Target, a bacterial DUF4145 domain-containing protein (possibly one domain of it): MSWNSLNSLQSVQYKCGHCGNVVASNQGYFSNLGQRIYICPHCERPTHFAYGAQYPDVAPGNDVNHLPEELALLYKEARNSVAASAYTGSVLLCRKLLMNIGVKQGAEEGKPFIYYVNYLADQGYIPPNGRGWVDHIRKKGNEATHEIALMDKSDCEDLIAFSEMLMKFIYEFPNKIPAQGS

Starting design, a 63-residue minibinder: MDDKKYLEVFTEEEIEEMRKFFLKEIPKVRKNKGKISEEDAEKLFKLMLEVMYEFSKRFLKKQ

Computed backbone of the complex, before any changes:
């Protein structure tokens, strides 16, 4: 892909919202109001910098390998919702994700969100020094359904990071070792 | 070697508690995949410690 009429710009380091690489770019476009568009040197896609932010934003979290298909789709949707500034929606998707993990690990269906968080903690997926994390996750997941309060980006990132940690322990990391067969 | 970075977030006592916890729980997450060697279990713990470290840094920044 090539871009017509590229300008040289002051170099900026950023994480590209399209490819996820940390890049430094010095080419793109500018406006009379100080907005900038930088072309990513890795994927060649544009990032708009305006109002102290970049567009697209970066979806939080890391990929998790060996997930069942429905968990992988929910996780991707939750991450992408943050990049679209749909924070309360992302928190609700993370609730659905955690509940589905619980069911796949043997929990009963049709229970409240708190039941699944407690189930996952009781099944030994959360170390003893993680009790404060569990309390935080229960609070934020409940706020998204029981209060008129809007969730923010940090709430989303906490739930996504917790889900990533849990899924890596349950799904990804055990599969890194079993190939030894010994 | 990289153990020093984890002390920014966890005490040595907390790291040892986590180690004991994960080594005890690894058989449960493996279910029907068979028994795992002590060396491989330690490898899994080190992977989890790194993930736990990155996750825990989020809560330090909130204080």
């Amino acid at each position: 892909m090539s871009w017509n009429s590229l300008n040289s710009l002051q170099s900026v380091q950023y994480k590209c919202g399209h490819c996820g690489n940390v890049v430094a770019s010095n080419q793109g476009y500018f406006s009379n109001l100080g907005q900038r568009i930088y072309i990513c040197p890795h994927c060649e896609r544009p990032t708009h910098f305006a109002y102290g932010a970049q567009y697209p934003d970066v979806a939080p979290g890391n990929d998790v390998n060996h997930l069942p298909e429905e968990l992988a789709l929910l996780y991707k949707e939750a991450r992408n919702s943050v990049a679209a500034s749909a924070y309360t929606g992302s928190v609700l998707l993370c609730r659905k994700l955690l509940m589905n993990i619980g069911v796949k690990q043997g929990a009963e269906e049709g229970k409240p969100f708190i039941y699944y968080v407690n189930y996952l903690a009781d099944q030994g997926y959360i170390p003893p020094n993680g009790r404060g994390w569990v309390d935080h996750i229960r609070k934020k997941g409940n706020e998204a359904t029981h209060e008129i309060a809007l969730m923010d980006k940090s709430d989303c990132e906490d739930l996504i990071a917790f889900s990533e940690m849990l899924m890596k322990f349950i799904y990804e990391f055990p599969n890194k070792i079993p190939a030894q067969g010994s | 070697m990289d153990d020093k970075k984890y002390l920014e977030v966890f005490t040595e006592e907390e790291i040892e508690e986590m180690r004991k916890f994960f080594l005890k729980e690894i058989p449960k997450v493996r279910k029907n995949k068979g028994k795992i060697s002590e060396e491989d279990a330690e490898k899994l713990f080190k992977l989890m410690l790194e993930v736990m470290y990155e996750f825990s840094k989020r809560f330090l920044k909130k204080q």

The site combined a hydrophobic patch (Trp133, Phe162, Met165, Phe169, Phe173), a stretch from Gly124 to Asn129, a rim around Pro174 and an acidic edge at Glu157 and Asp158. The binder covered it mainly with its second and third helices. Below, residues numbered above 100 are the target's, and the rest are the binder's. All structures and binding outcomes here were computed, not measured.

The first variant, K62R, changed a lysine in the third helix that hydrogen-bonded to Ser154 and formed a salt bridge with Asp158. Computed binding stayed about level, and the starting design remained the running best. Arginine kept the charge but only grazed Ser154, suggesting that the lysine's polar contacts contributed little.

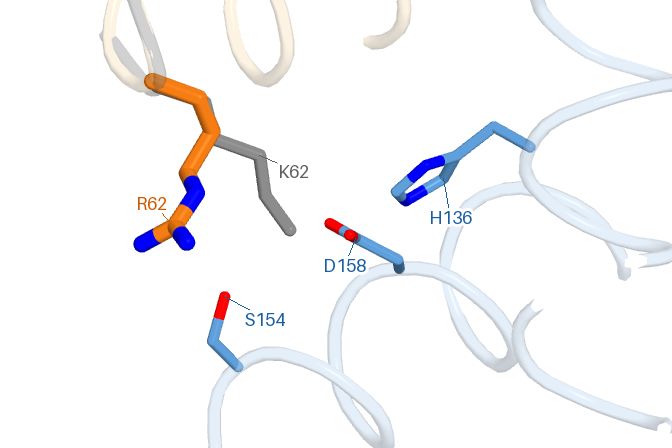
K62R, with the old side chain in gray, the new one in orange and the target's His136, Ser154 and Asp158 in blue. Only one of the repeated predictions is pictured each time, with dashes for its possible hydrogen bonds; the description keeps to bonds found in a majority of the models.

K62M replaced the same lysine with an uncharged side chain. Again the prediction hardly moved, and Lys62 stayed. Methionine lay against His136 and Asp158, so a salt bridge appeared dispensable here, perhaps because it competed with water.

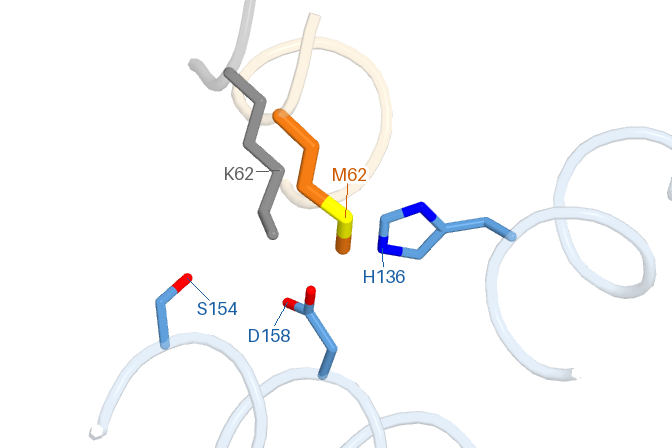
K62M beside the target's His136, Ser154 and Asp158.

F21Y/D40E changed Phe21, which lay along the target from Gly124 to Pro128, and Asp40, which touched Ile177. The pair was predicted to bind about as well as the start and was not kept. Tyr21 gained a hydrogen bond to the Ile126 backbone but left Tyr125, while Glu40 still touched Ile177. Both changes were conservative, and any separate effects could not be resolved.

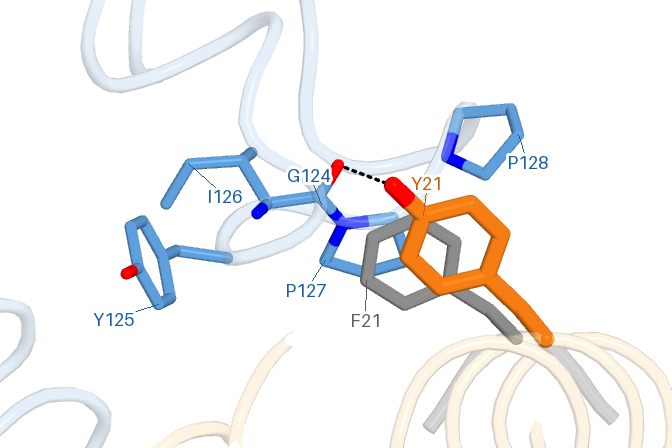
F21Y with target residues Gly124 through Pro128.

F55W enlarged a ring that sat among Trp133, Ala161, Phe162 and Met165. It came out behind in the prediction and was dropped. Tryptophan lost Ala161, and in the second helix Phe21 lost Tyr125 and Phe22 lost Pro127. The larger ring probably fitted this pocket only by shifting the binder.

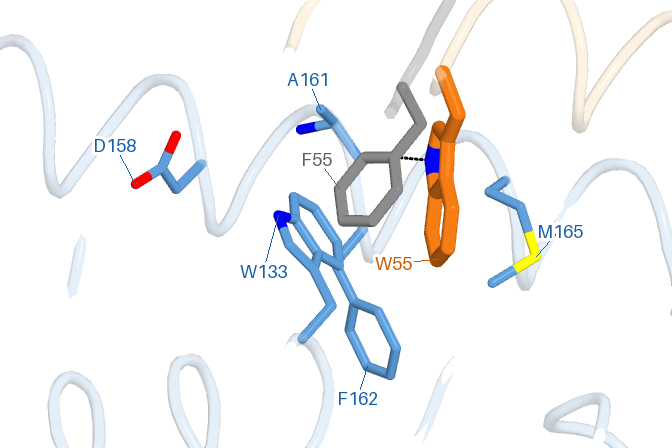
F55W among the target's Trp133, Asp158, Ala161, Phe162 and Met165.

F21K put a flexible, charged side chain in place of the ring lying along Gly124 to Pro128. It was predicted to strengthen binding and became the running best. Lys21 hydrogen-bonded to the Gln123 backbone and to Tyr125, and rested against Gly124 and Phe169. The pose also adjusted, bringing Phe10 onto Pro127, and Glu14 and Met18 onto Pro128. Since tyrosine's hydrogen bond had brought no evident gain, lysine's reach and the new seating probably mattered more than polarity alone.

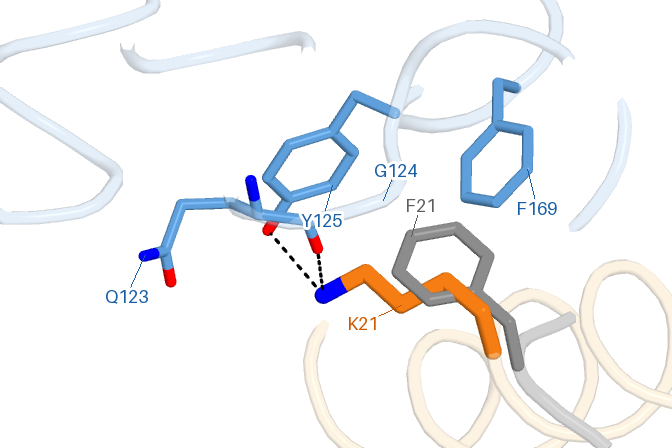
F21K near the target's Gln123, Gly124, Tyr125 and Phe169, with the old binder superimposed on the new pose.

On that background, I26T/S56T changed Ile26, which leaned on Pro174, and Ser56, which hydrogen-bonded to Asn129. Computed binding went down sharply, and neither change was retained. Thr26 merely brushed Tyr125, and Thr56 made only faint contact with Asn129 and Trp133. Losing hydrophobic cover over the proline was a plausible cause, but the two changes could not be separated.

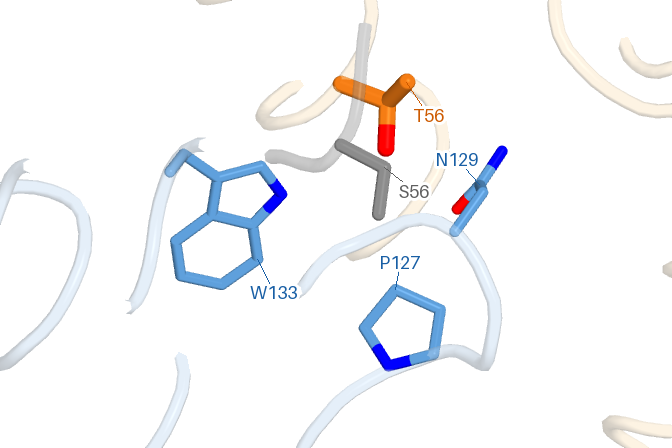
S56T beside the target's Pro127, Asn129 and Trp133.

F59Y added a hydroxyl to a ring that touched Trp133 and Asp158. This variant was predicted to bind worse, so Phe59 stayed. Tyrosine kept Trp133 and exchanged Asp158 for Gly132, while the Ser56 hydrogen bond to Asn129 disappeared. The hydroxyl found no target partner and may have displaced the ring.

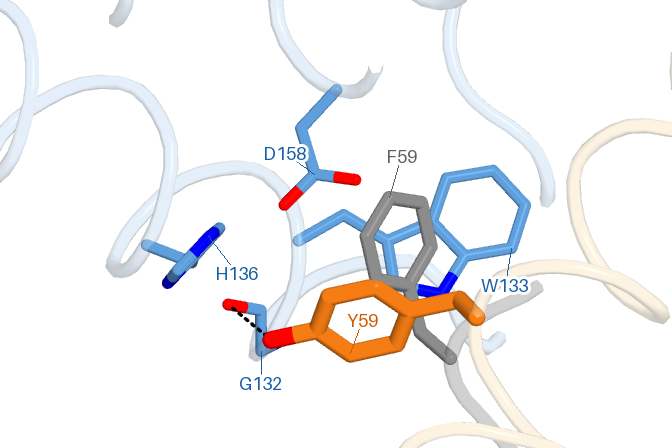
F59Y with the target's Gly132, Trp133, His136 and Asp158.

R30Q changed an arginine that lay on Pro174 and hydrogen-bonded to the backbone of Pro174 and Ile177. It came out far behind in the prediction and was discarded. Glutamine scarcely reached either residue, and Lys33 lost its hydrogen bond to Asn175. Arginine's length and its ability to donate to several carbonyls at once probably anchored this rim.

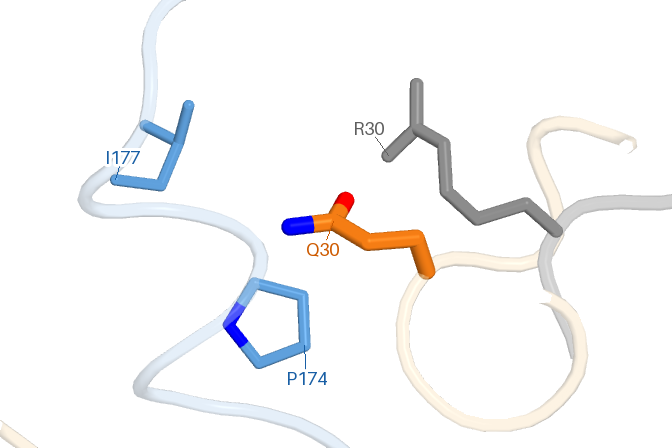
R30Q near the target's Pro174 and Ile177, with the old binder superimposed on the new pose.

F10V/F59Y shrank the loop residue Phe10, which rested on Pro127 and Asn129, and again altered the ring beside Trp133 and Asp158. The pair was expected to hurt binding badly and was not carried forward. No reliable pose emerged, so new contacts could not be read. F59Y alone had cost less, which suggested that removing the Phe10 ring added to the damage, although F10V was never tried alone.

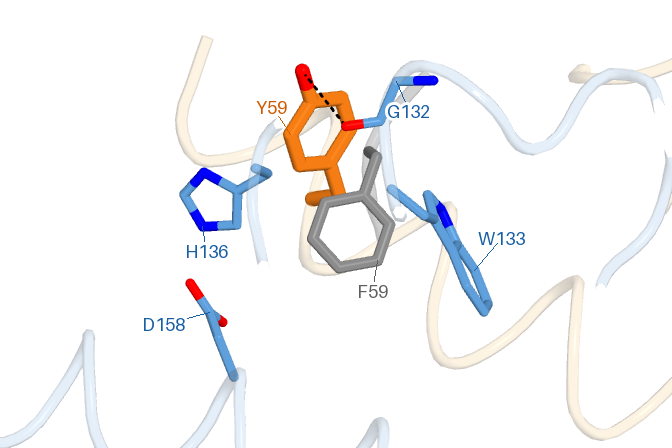
F59Y, one change of the pair, with the target's Gly132, Trp133, His136 and Asp158.

E14Y replaced a glutamate that touched Pro128. Computed binding went down, and the running best was unchanged. Tyrosine spread over Ile126, Pro127 and Pro128 and hydrogen-bonded to the Ile126 backbone, but Met18 lost both prolines. The new ring seemed to gain its contacts at its neighbor's expense.

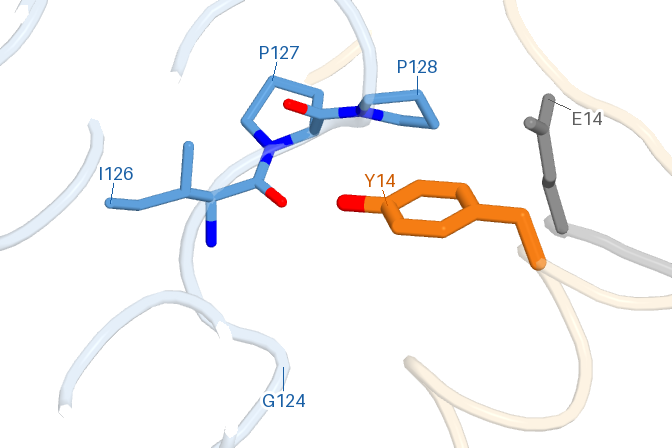
E14Y against the target's Gly124, Ile126, Pro127 and Pro128.

F55W was then tried on the Lys21 background, where Phe55 touched Pro127 as well as Trp133, Ala161, Phe162 and Met165. It was predicted to weaken binding greatly and was dropped. Tryptophan kept those partners and added Ile126, yet Met18 lost Pro127 and Glu25 lost Phe169. As before, extra bulk here apparently unsettled the second helix.

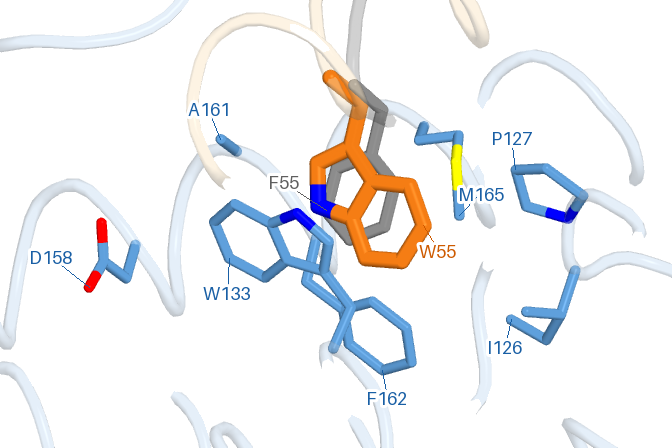
F55W with the target's Ile126, Pro127, Trp133, Asp158, Ala161, Phe162 and Met165.

E14R reversed the charge of the glutamate beside Pro128. The variant fell far behind in the prediction, and Glu14 stayed. The complex could not be modelled with confidence, leaving no contacts to explain the loss. Arginine and tyrosine were both larger than glutamate and both removed its negative charge, so either property might have mattered.

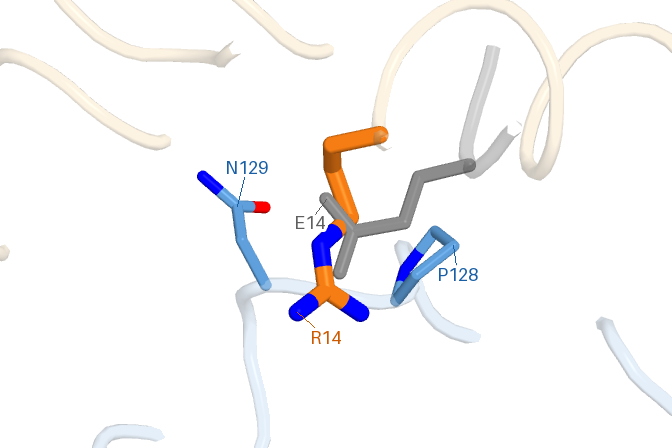
E14R near the target's Pro128 and Asn129.

V29A trimmed a valine that touched Ile170 and Pro174. It came out ahead in the prediction and joined Lys21 in the running best. Alanine kept only Pro174, and the Ser56 hydrogen bond to Asn129 was lost. The contacts did not explain the gain, though alanine favors helices and may have eased crowding at the rim.

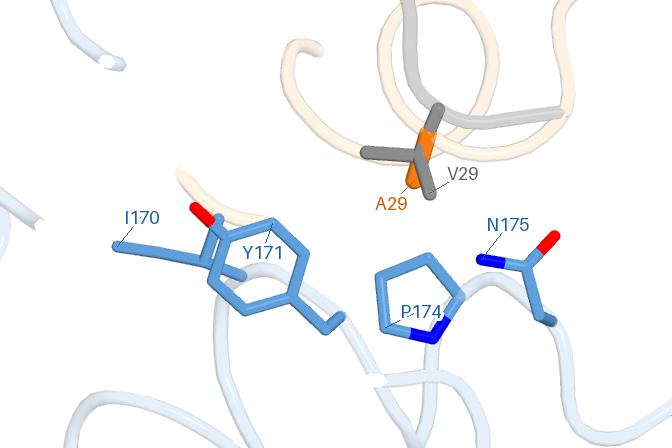
V29A beside the target's Ile170, Tyr171, Pro174 and Asn175.

E17I/K43E changed Glu17, which only skimmed Pro128, and Lys43, which had no consistent target contact. Computed binding went up, and both changes entered the running best. Neither new side chain engaged the target consistently, and Leu47 lost its contact with Lys176. The effect was presumably indirect, through the binder's own packing or charge distribution, and could not be assigned to either change.

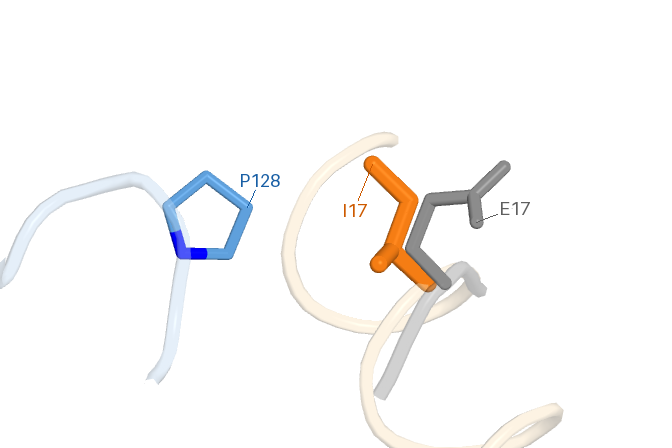
E17I near the target's Pro128.

I26L swapped the isoleucine on Pro174 for its isomer. This was expected to hurt binding, so Ile26 remained. Leucine still touched Pro174, but Glu25 and Lys28 both lost their hydrogen bonds to Tyr125. Isoleucine's particular shape probably helped set the helix against that tyrosine, in keeping with the loss seen in the Thr26 pair.

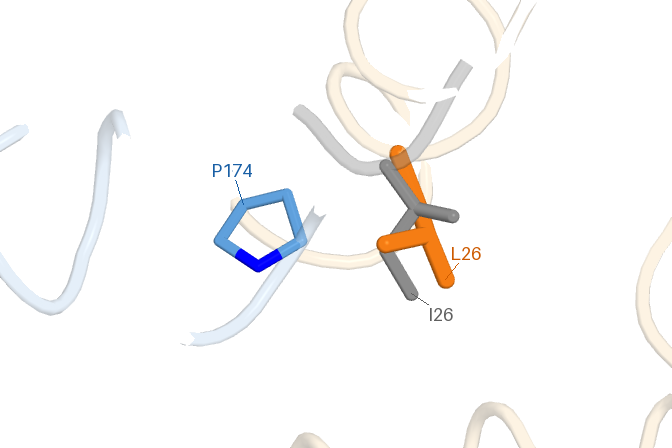
I26L against the target's Pro174.

D40Q removed the charge from an aspartate that now touched Pro178. Predicted binding was essentially unchanged, and the change was not kept. Glutamine touched Ile177 instead, and Arg30 moved a backbone hydrogen bond from Lys176 to Ile177. Together with the earlier Glu40 variant, this suggested a tolerant edge position.

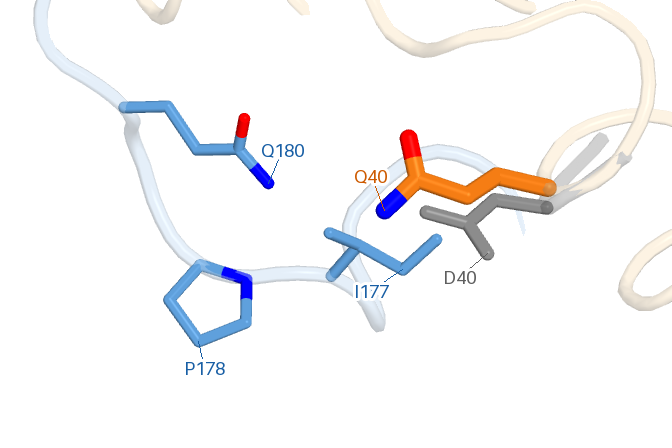
D40Q with the target's Ile177, Pro178 and Gln180.

The best design overall carried E17I/F21K/V29A/K43E, had a confidently modelled interface and was predicted to bind far better than the start: MDDKKYLEVFTEEEIEIMRKKFLKEIPKARKNKGKISEEDAEELFKLMLEVMYEFSKRFLKKQ

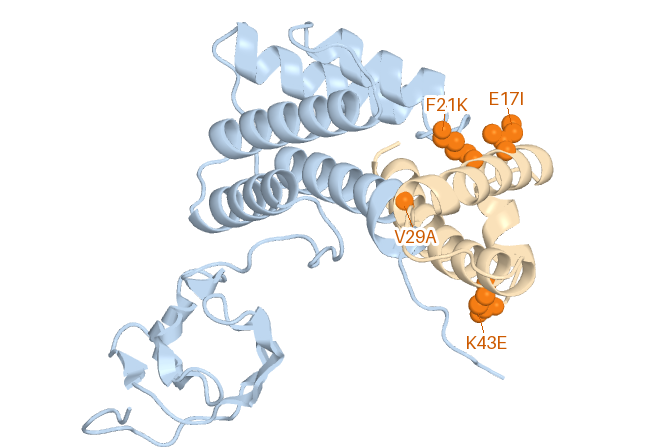
The final complex, with the target in pale blue, the binder in pale orange and the side chains that differ from the start as orange spheres.

For this target, the predictions favored a hydrophobic center with closely fitted rings: phenylalanine at 55 against Trp133, Phe162 and Met165, and phenylalanine at 59 beside Trp133. Phe22, Leu47, Met48, Val51 and Met52 covered the patch around Met165, Phe169 and Phe173, though they were never varied. Along the Gly124 to Asn129 stretch, the predictions favored lysine at 21, with Glu25 and Lys28 hydrogen-bonding to Tyr125, glutamate at 14 and probably an aromatic at 10. At Pro174 they favored isoleucine at 26, a small alanine at 29 and arginine at 30 to reach the backbone. Ile17 and Glu43 were supported only as a pair, while positions 40 and 62 accepted the substitutions tried.

The predictions argued against enlarging 55, adding a hydroxyl at 59, putting tyrosine or arginine at 14, reshaping 26 or shortening 30. Extra contacts at one position were a poor guide to predicted binding when they cost the second helix its contacts with Tyr125, Pro127 or Phe169.